User: The target is the bacterial addiction module toxin RelE: MKWAVEFYEEEDGTAPVEQFLLSLAVEQKAKALAIVRLLEESGPGLPFPYTSQVRGKIRELRTQRGKDKIRILYFADNRRWNILLHGLIKRSDKLSEKDIEIAEQRMKKHNERLGKRQAL

The starting nanobody is: EVQLVESGGGVVQPGGSLRLSCAASGFTSGIIPMYWYRQAAGIERELIASILLETSTKYVDSVKGRFTISRDNSENTMYLQMNSLRAEDTGLYYCATRENVNGKVVMVWGQGTLVTVSS

Structure prediction before any mutation:
């Protein structure tokens, strides 16, 4: 069984996590894509250390290549689709407040857009 | 460098079916999304279907329910199953993906495969 995974898209159709993935070096991109495929395969069954809670509904996909800790922030929307919100390379032990706020703003925008589509 | 090769086009009668394939090569890692476009004579290319991984698919309304995009990530191959074909589906079909070239994300296109629906 596979679980829907989708990129968050800005109003102009650009997808920040797609841009992030395409910016990665070869081996980093391979690692990041592997963890996204695991999310597609396992859905809510994906366990720590591959994913963990960040704040509220925001979770992070976790992998690394050498010193580079690769993180993709995501959430499950009300359709239970996993929406990839924000990607980053982390060199410290903690996500920054700015990164979490970006993901939260995108989650809110996604939910507003989804709510408007369902109300029509 | 990424290279895409379409195959499977041909001539069919209205109501018929075709399955297109898009073989991808030259990747340094996996392809994130892939796309099918079509171009009828005198018209710009139009996006008709997209797929992210194996499950996240989108279609334009004109093909929804008739066309199915799928992908085999182990073989780097994408497919378009086209059922209930109509004369208006006639055109050149392209697969496409995005690639990072010198820090700029650009579209990479195949050469196209011709689909003709005629009685």
């Amino acid at each position: 069984m596979k679980w829907a995974v989708e990129f968050y898209e800005e109003e102009d159709g650009t997808a920040p996590v797609e841009q992030f993935l395409l910016s990665l070096a070869v081996e980093q991109k391979a690692k990041a894509l592997a963890i996204v495929r695991l999310l597609e395969e396992s859905g809510p069954g994906l366990p720590f250390p591959y994913t963990s809670q960040v704040r509220g509904k925001i979770r992070e996909l976790r992998t690394q290549r050498g010193k580079d800790k690769i993180r993709i922030l995501y959430f499950a929307d009300n359709r239970r689709w996993n929406i990839l919100l924000h990607g980053l390379i982390k060199r410290s032990d903690k996500l920054s407040e700015k990164d979490i706020e970006i993901a939260e703003q995108r989650m809110k925008k996604h939910n507003e857009r989804l709510g408007k589509r369902q109300a029509l | 460098e990424v290279q895409l090769v379409e195959s499977g086009g041909g001539v069919v009668q209205p109501g018929g079916s075709l399955r297109l394939s898009c073989a991808a090569s030259g990747f340094t890692s996996g392809i994130i999304p892939m796309y099918w476009y079509r171009q009828a004579a005198g018209i710009e290319r139009e996006l008709i279907a997209s797929i992210l991984l194996e499950t996240s698919t989108k279609y334009v309304d004109s093909v929804k329910g008739r066309f199915t995009i799928s992908r085999d990530n182990s073989e780097n191959t994408m497919y378009l199953q086209m059922n209930s074909l109509r004369a208006e589906d006639t055109g050149l079909y392209y697969c496409a993906t995005r690639e990072n070239v010198n820090g700029k994300v650009v579209m990479v296109w195949g050469q196209g495969t011709l689909v003709t629906v005629s009685s």

All structures and changes in binding discussed here are predicted, not measured.

With each chain numbered sequentially, the first variant has tryptophan in place of the binder's Ser29 and serine in place of its Thr55. Ser29 grazes RelE's Val26, Lys29 and Leu33, while Thr55 rests on RelE's Lys2 and Glu40 and hydrogen-bonds to the latter. Does predicted binding match, exceed or fall short of the starting design's?

Reply: It exceeds it, and both swaps are kept. Trp29 lies against RelE's Val26, Lys29, Ala30 and Leu33, and Ser55 preserves the hydrogen bonds. The large ring probably helps by covering that helix, though neither swap is tested alone.

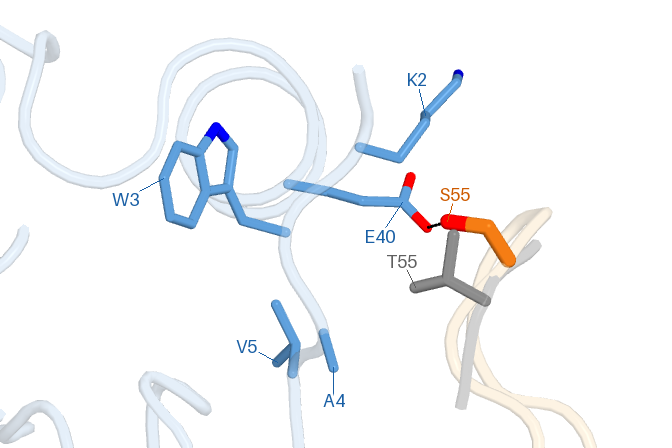
Serine (orange) in place of Thr55 (gray), with RelE's Lys2, Val5 and Glu40 among the target residues in blue. Here and below, any dashes link polar atoms that lie close in one sampled model; some don't hold up in repeat predictions, and the text doesn't count them.

User: Would valine in place of Pro33 and aspartate in place of Lys58 disrupt binding? Pro33 touches RelE's Phe7 and Glu18, and Lys58 forms a salt bridge with its Glu6.

Reply: Yes, predicted binding weakens. Val33 still meets RelE's Phe7, but Asp58 makes no lasting contact. Trading a salt bridge for a negative charge near an acidic strand is a likely cost.

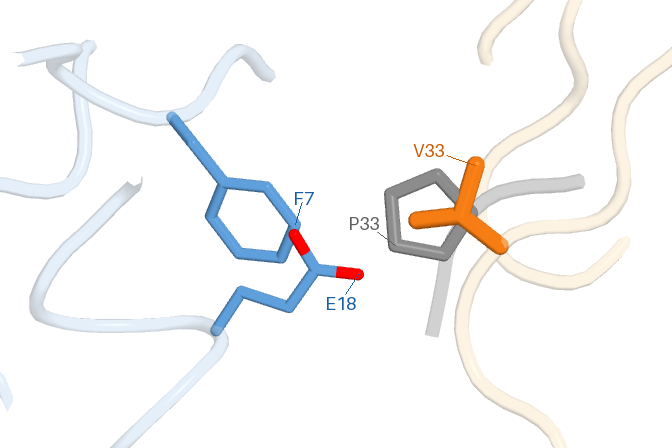
Valine in place of Pro33, with RelE's Phe7 and Glu18.

User: Classify the effect on binding of aspartate in place of Pro33 and glycine in place of Arg98. Pro33 contacts RelE's Phe7 and Glu18, and Arg98 forms a salt bridge with that glutamate.

Reply: Sharply decreased in the prediction, with no reliable placement of the binder. Removing the glutamate's positive partner while adding an acid nearby may turn attraction into repulsion.

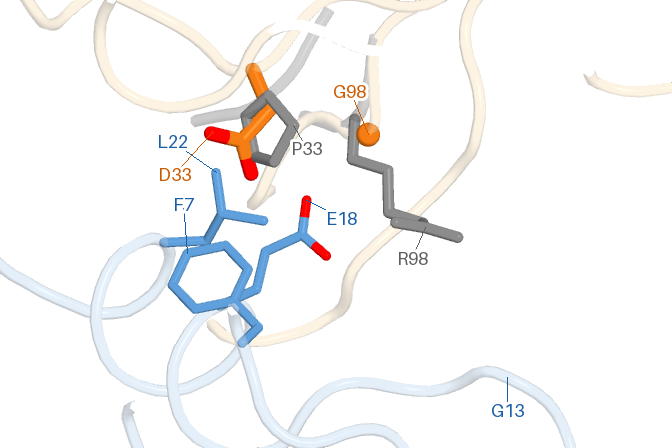
Aspartate in place of Pro33 and glycine in place of Arg98, overlaid on the earlier pose near RelE's Phe7 and Glu18.

User: The binder's Leu53 sits against RelE's Val5, Val36 and Glu40. With tryptophan in its place, does binding match, exceed or fall short of the best design so far?

Reply: It is predicted to fall far short. No dependable pose emerges, so contacts cannot explain the loss, but the ring may be too bulky for this spot between strand and helix.

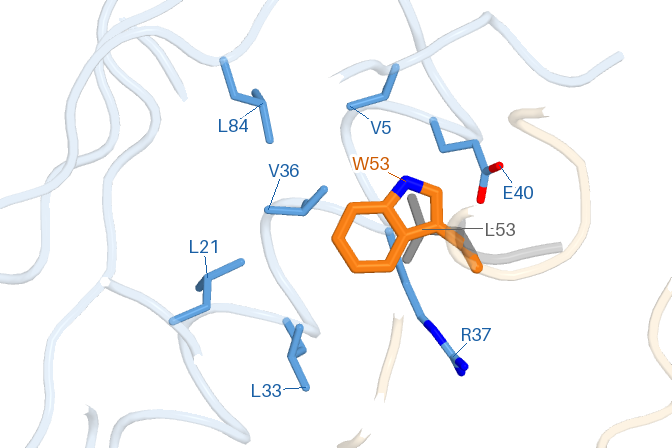
Tryptophan in place of Leu53, with RelE's Val5, Val36 and Glu40.

User: Would phenylalanine in place of Trp29 and threonine in place of Ser55 disrupt binding? Trp29 covers RelE's Val26, Lys29, Ala30 and Leu33, and Ser55 engages its Lys2 and Glu40.

Reply: Yes, modelled binding drops. Thr55 makes the same contacts as serine, whereas Phe29 has no steady hold on the helix. That suggests the smaller ring is responsible.

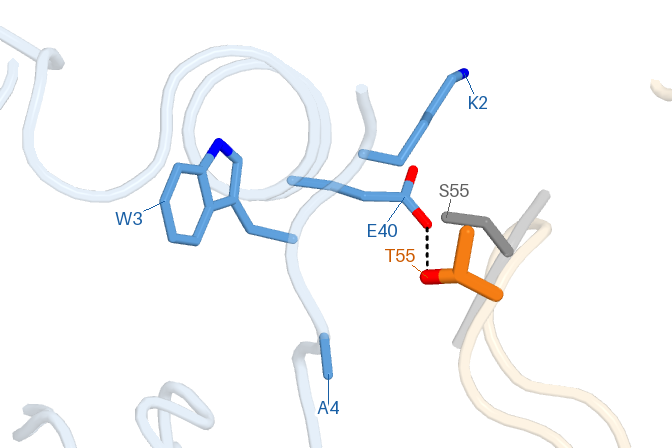
Threonine in place of Ser55, with RelE's Lys2 and Glu40.

User: Is binding increased, decreased or unchanged with leucine in place of Ile32 and histidine in place of Val105? Both existing residues lean on RelE's Leu22.

Reply: Decreased, as computed. Both replacements still reach Leu22, and His105 adds RelE's Gln19, so the contacts do not account for the decline.

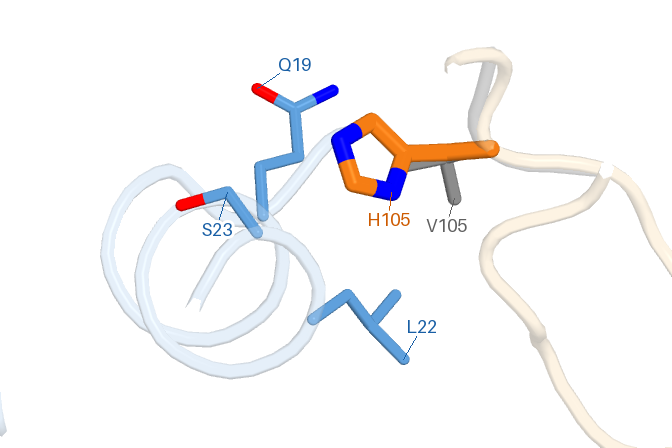
Histidine in place of Val105, with RelE's Gln19, Leu22 and Ser23.

User: Take histidine in place of Arg98, the salt-bridge partner of RelE's Glu18. Does this variant match, exceed or fall short of the best design so far?

Reply: Its predicted binding falls far short, and its pose is uncertain. Histidine is shorter and mostly neutral, so it probably cannot sustain the salt bridge. This lone swap points to the importance of Arg98 itself.

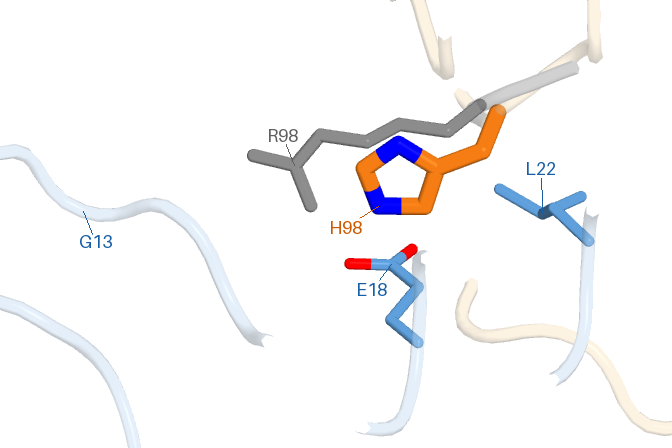
Histidine in place of Arg98, overlaid on the earlier pose near RelE's Glu18 and Leu22.

User: Would tyrosine in place of Asn100 disrupt binding? The asparagine touches RelE's Leu22 and hydrogen-bonds to its backbone.

Reply: Yes, binding is expected to weaken. Tyr100 lies against RelE's Leu22 and Ser23, but the added contact apparently does not repay the lost hydrogen bond.

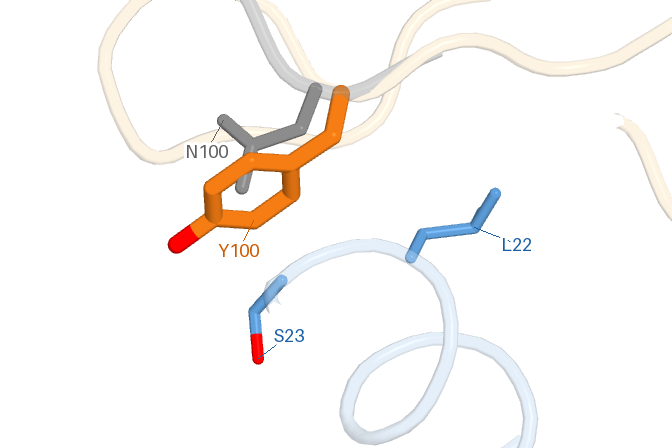
Tyrosine in place of Asn100, with RelE's Leu22 and Ser23.

User: Classify the effect of glycine in place of that same Asn100, which bonds to the backbone of RelE's Leu22.

Reply: Predicted binding is decreased. Gly100 only brushes Leu22. Since a large replacement and a tiny one both lose ground, the missing hydrogen bond is a likelier cause than size.

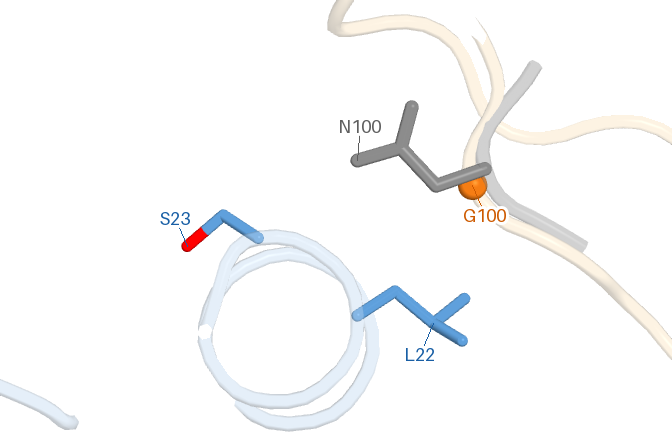
Glycine in place of Asn100, with RelE's Leu22 and Ser23.

User: Consider valine in place of Ile32 and tryptophan in place of Ser56. Ile32 touches RelE's Leu22, and Ser56 hydrogen-bonds to the backbone of its Val5. Does binding match, exceed or fall short of the best design so far?

Reply: It falls far short in the prediction, which yields no trustworthy pose. Tryptophan may crowd the strand and forfeit serine's hydrogen bond, though the valine could also contribute.

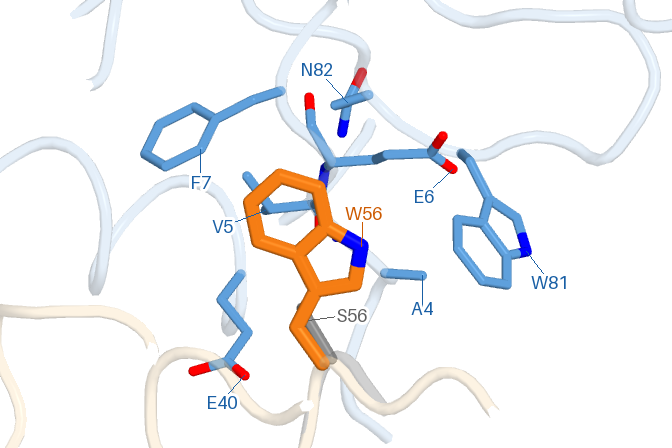
Tryptophan in place of Ser56, overlaid on the earlier pose near RelE's Val5, Glu6 and Phe7.

User: Would threonine in place of Ser55 and valine in place of Asn100 disrupt binding? Ser55 contacts RelE's Lys2 and Glu40, and Asn100 bonds to the backbone of its Leu22.

Reply: Yes, computed binding declines. Thr55 keeps the hydrogen bonds to Glu40, while Val100 touches Leu22 without bonding to it. This fits the other losses at position 100, although the threonine may share the blame.

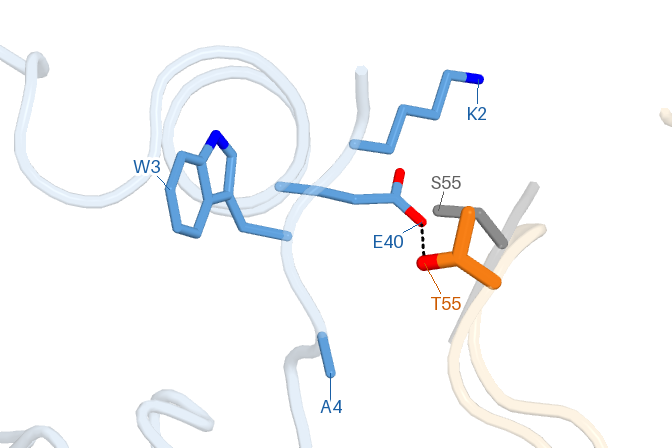
Threonine in place of Ser55, with RelE's Lys2, Trp3, Ala4 and Glu40.

User: Classify the effect of glycine in place of Ser55 and serine in place of Thr57. Ser55 meets RelE's Lys2 and hydrogen-bonds to its Glu40, while Thr57 skims its Trp81.

Reply: Modelled binding is decreased. Gly55 retains only the backbone hydrogen bond with Glu40, and Ser57 has no stable contact. Losing the hydroxyl at position 55 is a plausible cause.

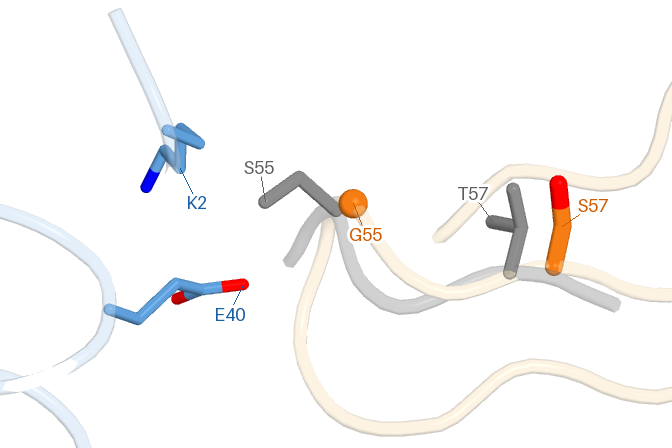
Glycine in place of Ser55 and serine in place of Thr57, with RelE's Lys2 and Glu40.

User: A variant has lysine in place of Leu52, which rests on RelE's Val5 and Phe7, and isoleucine in place of Ser55, which contacts RelE's Lys2 and Glu40. Does it match, exceed or fall short of the best design so far?

Reply: Predicted binding falls far short, with no convincing arrangement of the complex. Lysine would bring charge to a hydrophobic patch, and isoleucine has no hydroxyl to offer Glu40. Either could be damaging.

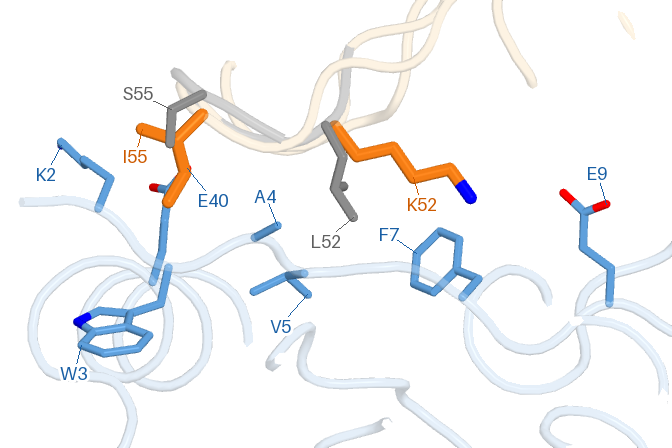
Lysine in place of Leu52 and isoleucine in place of Ser55, overlaid on the earlier pose near RelE's Val5, Phe7 and Glu40.

User: Would isoleucine in place of Pro33, which touches RelE's Phe7 and Glu18, disrupt binding?

Reply: No, it enhances predicted binding and is carried forward. Ile33 keeps only the Phe7 contact, but the binder's Ile32 now reaches RelE's Phe7 and Leu21, and the binder's Gly30 gains a backbone hydrogen bond with RelE's Lys29. The loop seems to settle better, although the binder's Ile31 and Leu53 lose some contacts. The earlier valine variant shows the same shifts, which suggests its loss comes from Asp58.

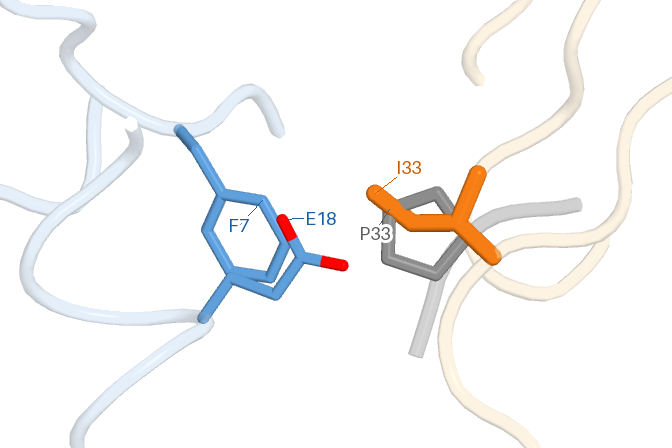
Isoleucine in place of Pro33, with RelE's Phe7 and Glu18.

User: Classify the effect of leucine in place of Gly30 and threonine in place of Val105. Gly30 has that backbone bond with RelE's Lys29, and Val105 touches RelE's Leu22.

Reply: Predicted binding is increased, and both swaps stay. Leu30 gives up the hydrogen bond but spreads over RelE's Val26, Lys29 and Ala30, while Thr105 hardly reaches Leu22. Added nonpolar contact with the helix may explain the gain, though the swaps are not separated.

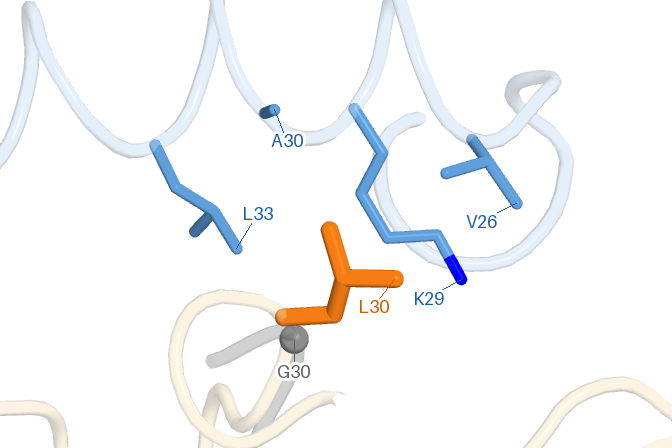
Leucine in place of Gly30, with RelE's Val26, Lys29, Ala30 and Leu33.

User: Ser55 contacts RelE's Lys2 and Glu40, and Arg98 pairs with its Glu18. With leucine in place of Ser55 and tyrosine in place of Arg98, does the binder match, exceed or fall short of the best design so far?

Reply: Computed binding falls far short. Leu55 adds contacts with RelE's Trp3 and Ala4 but loses the side-chain hydrogen bond to Glu40. Tyr98 rests on RelE's Leu22, and the salt bridge is gone. Extra packing appears to be a poor substitute for these polar links.

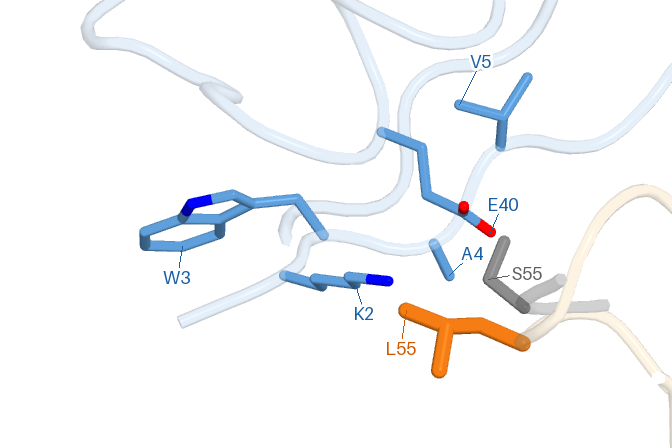
Leucine in place of Ser55, with RelE's Lys2, Trp3, Ala4 and Glu40.

User: Would glycine in place of Leu30 and tryptophan in place of Leu53 disrupt binding? Leu30 covers RelE's Val26, Lys29 and Ala30, and Leu53 meets its Val36, Arg37 and Glu40.

Reply: Yes, severely, according to the prediction. Gly30 scarcely contacts the helix. Trp53 reaches RelE's Val5, Phe7, Leu33, Val36 and Leu84 but leaves Arg37 and Glu40. This tryptophan also fares badly alone, so touching more residues probably does not mean fitting better.

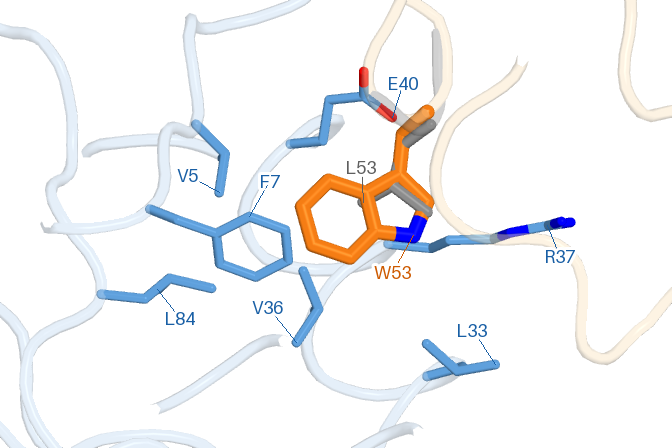
Tryptophan in place of Leu53, with RelE's Val5, Phe7, Leu33, Val36 and Leu84.

User: Which design is best overall, and what does RelE want from a binder?

Reply: The best design is: EVQLVESGGGVVQPGGSLRLSCAASGFTWLIIIMYWYRQAAGIERELIASILLESSTKYVDSVKGRFTISRDNSENTMYLQMNSLRAEDTGLYYCATRENVNGKTVMVWGQGTLVTVSS

It carries Trp29, Leu30, Ile33, Ser55 and Thr105. It is predicted to bind far better than the start, with moderate confidence in the modelled interface.

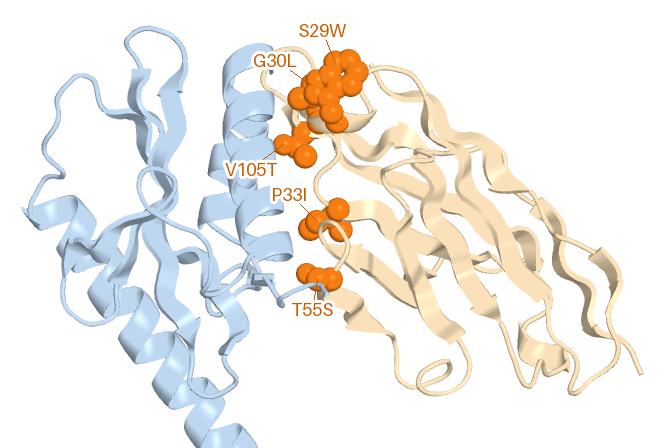
The final complex, with RelE pale blue, the binder pale orange and the side chains that differ from the start as orange spheres.

The predictions favor aliphatic side chains over RelE's nonpolar surfaces. In CDR1, Leu30 covers the target helix around Val26 and Ala30, while Ile32 and Ile33 gather on the target's Phe7. In CDR2, Leu52 lies along the target's strand and Leu53 meets the target's Val36. Trp29 arrives with an improvement, but is not among the final design's main contacts.

They also favor specific polar partners: Arg98 for RelE's Glu18, Lys58 for its Glu6 or Glu9, Asn100 for the backbone of its Leu22, and a small hydroxyl side chain at binder position 55 for its Glu40. The binder's Glu54 pairs with RelE's Lys2 but sits near the like charges of RelE's Glu40 and Glu41, and no variant tests it.

The clearest things to avoid in the binder are tryptophan at 53 and the loss of Arg98 or Asn100. Paired swaps also argue, less firmly, against acids at 33 or 58, lysine at 52, bulk at 56, and nonpolar residues at 55.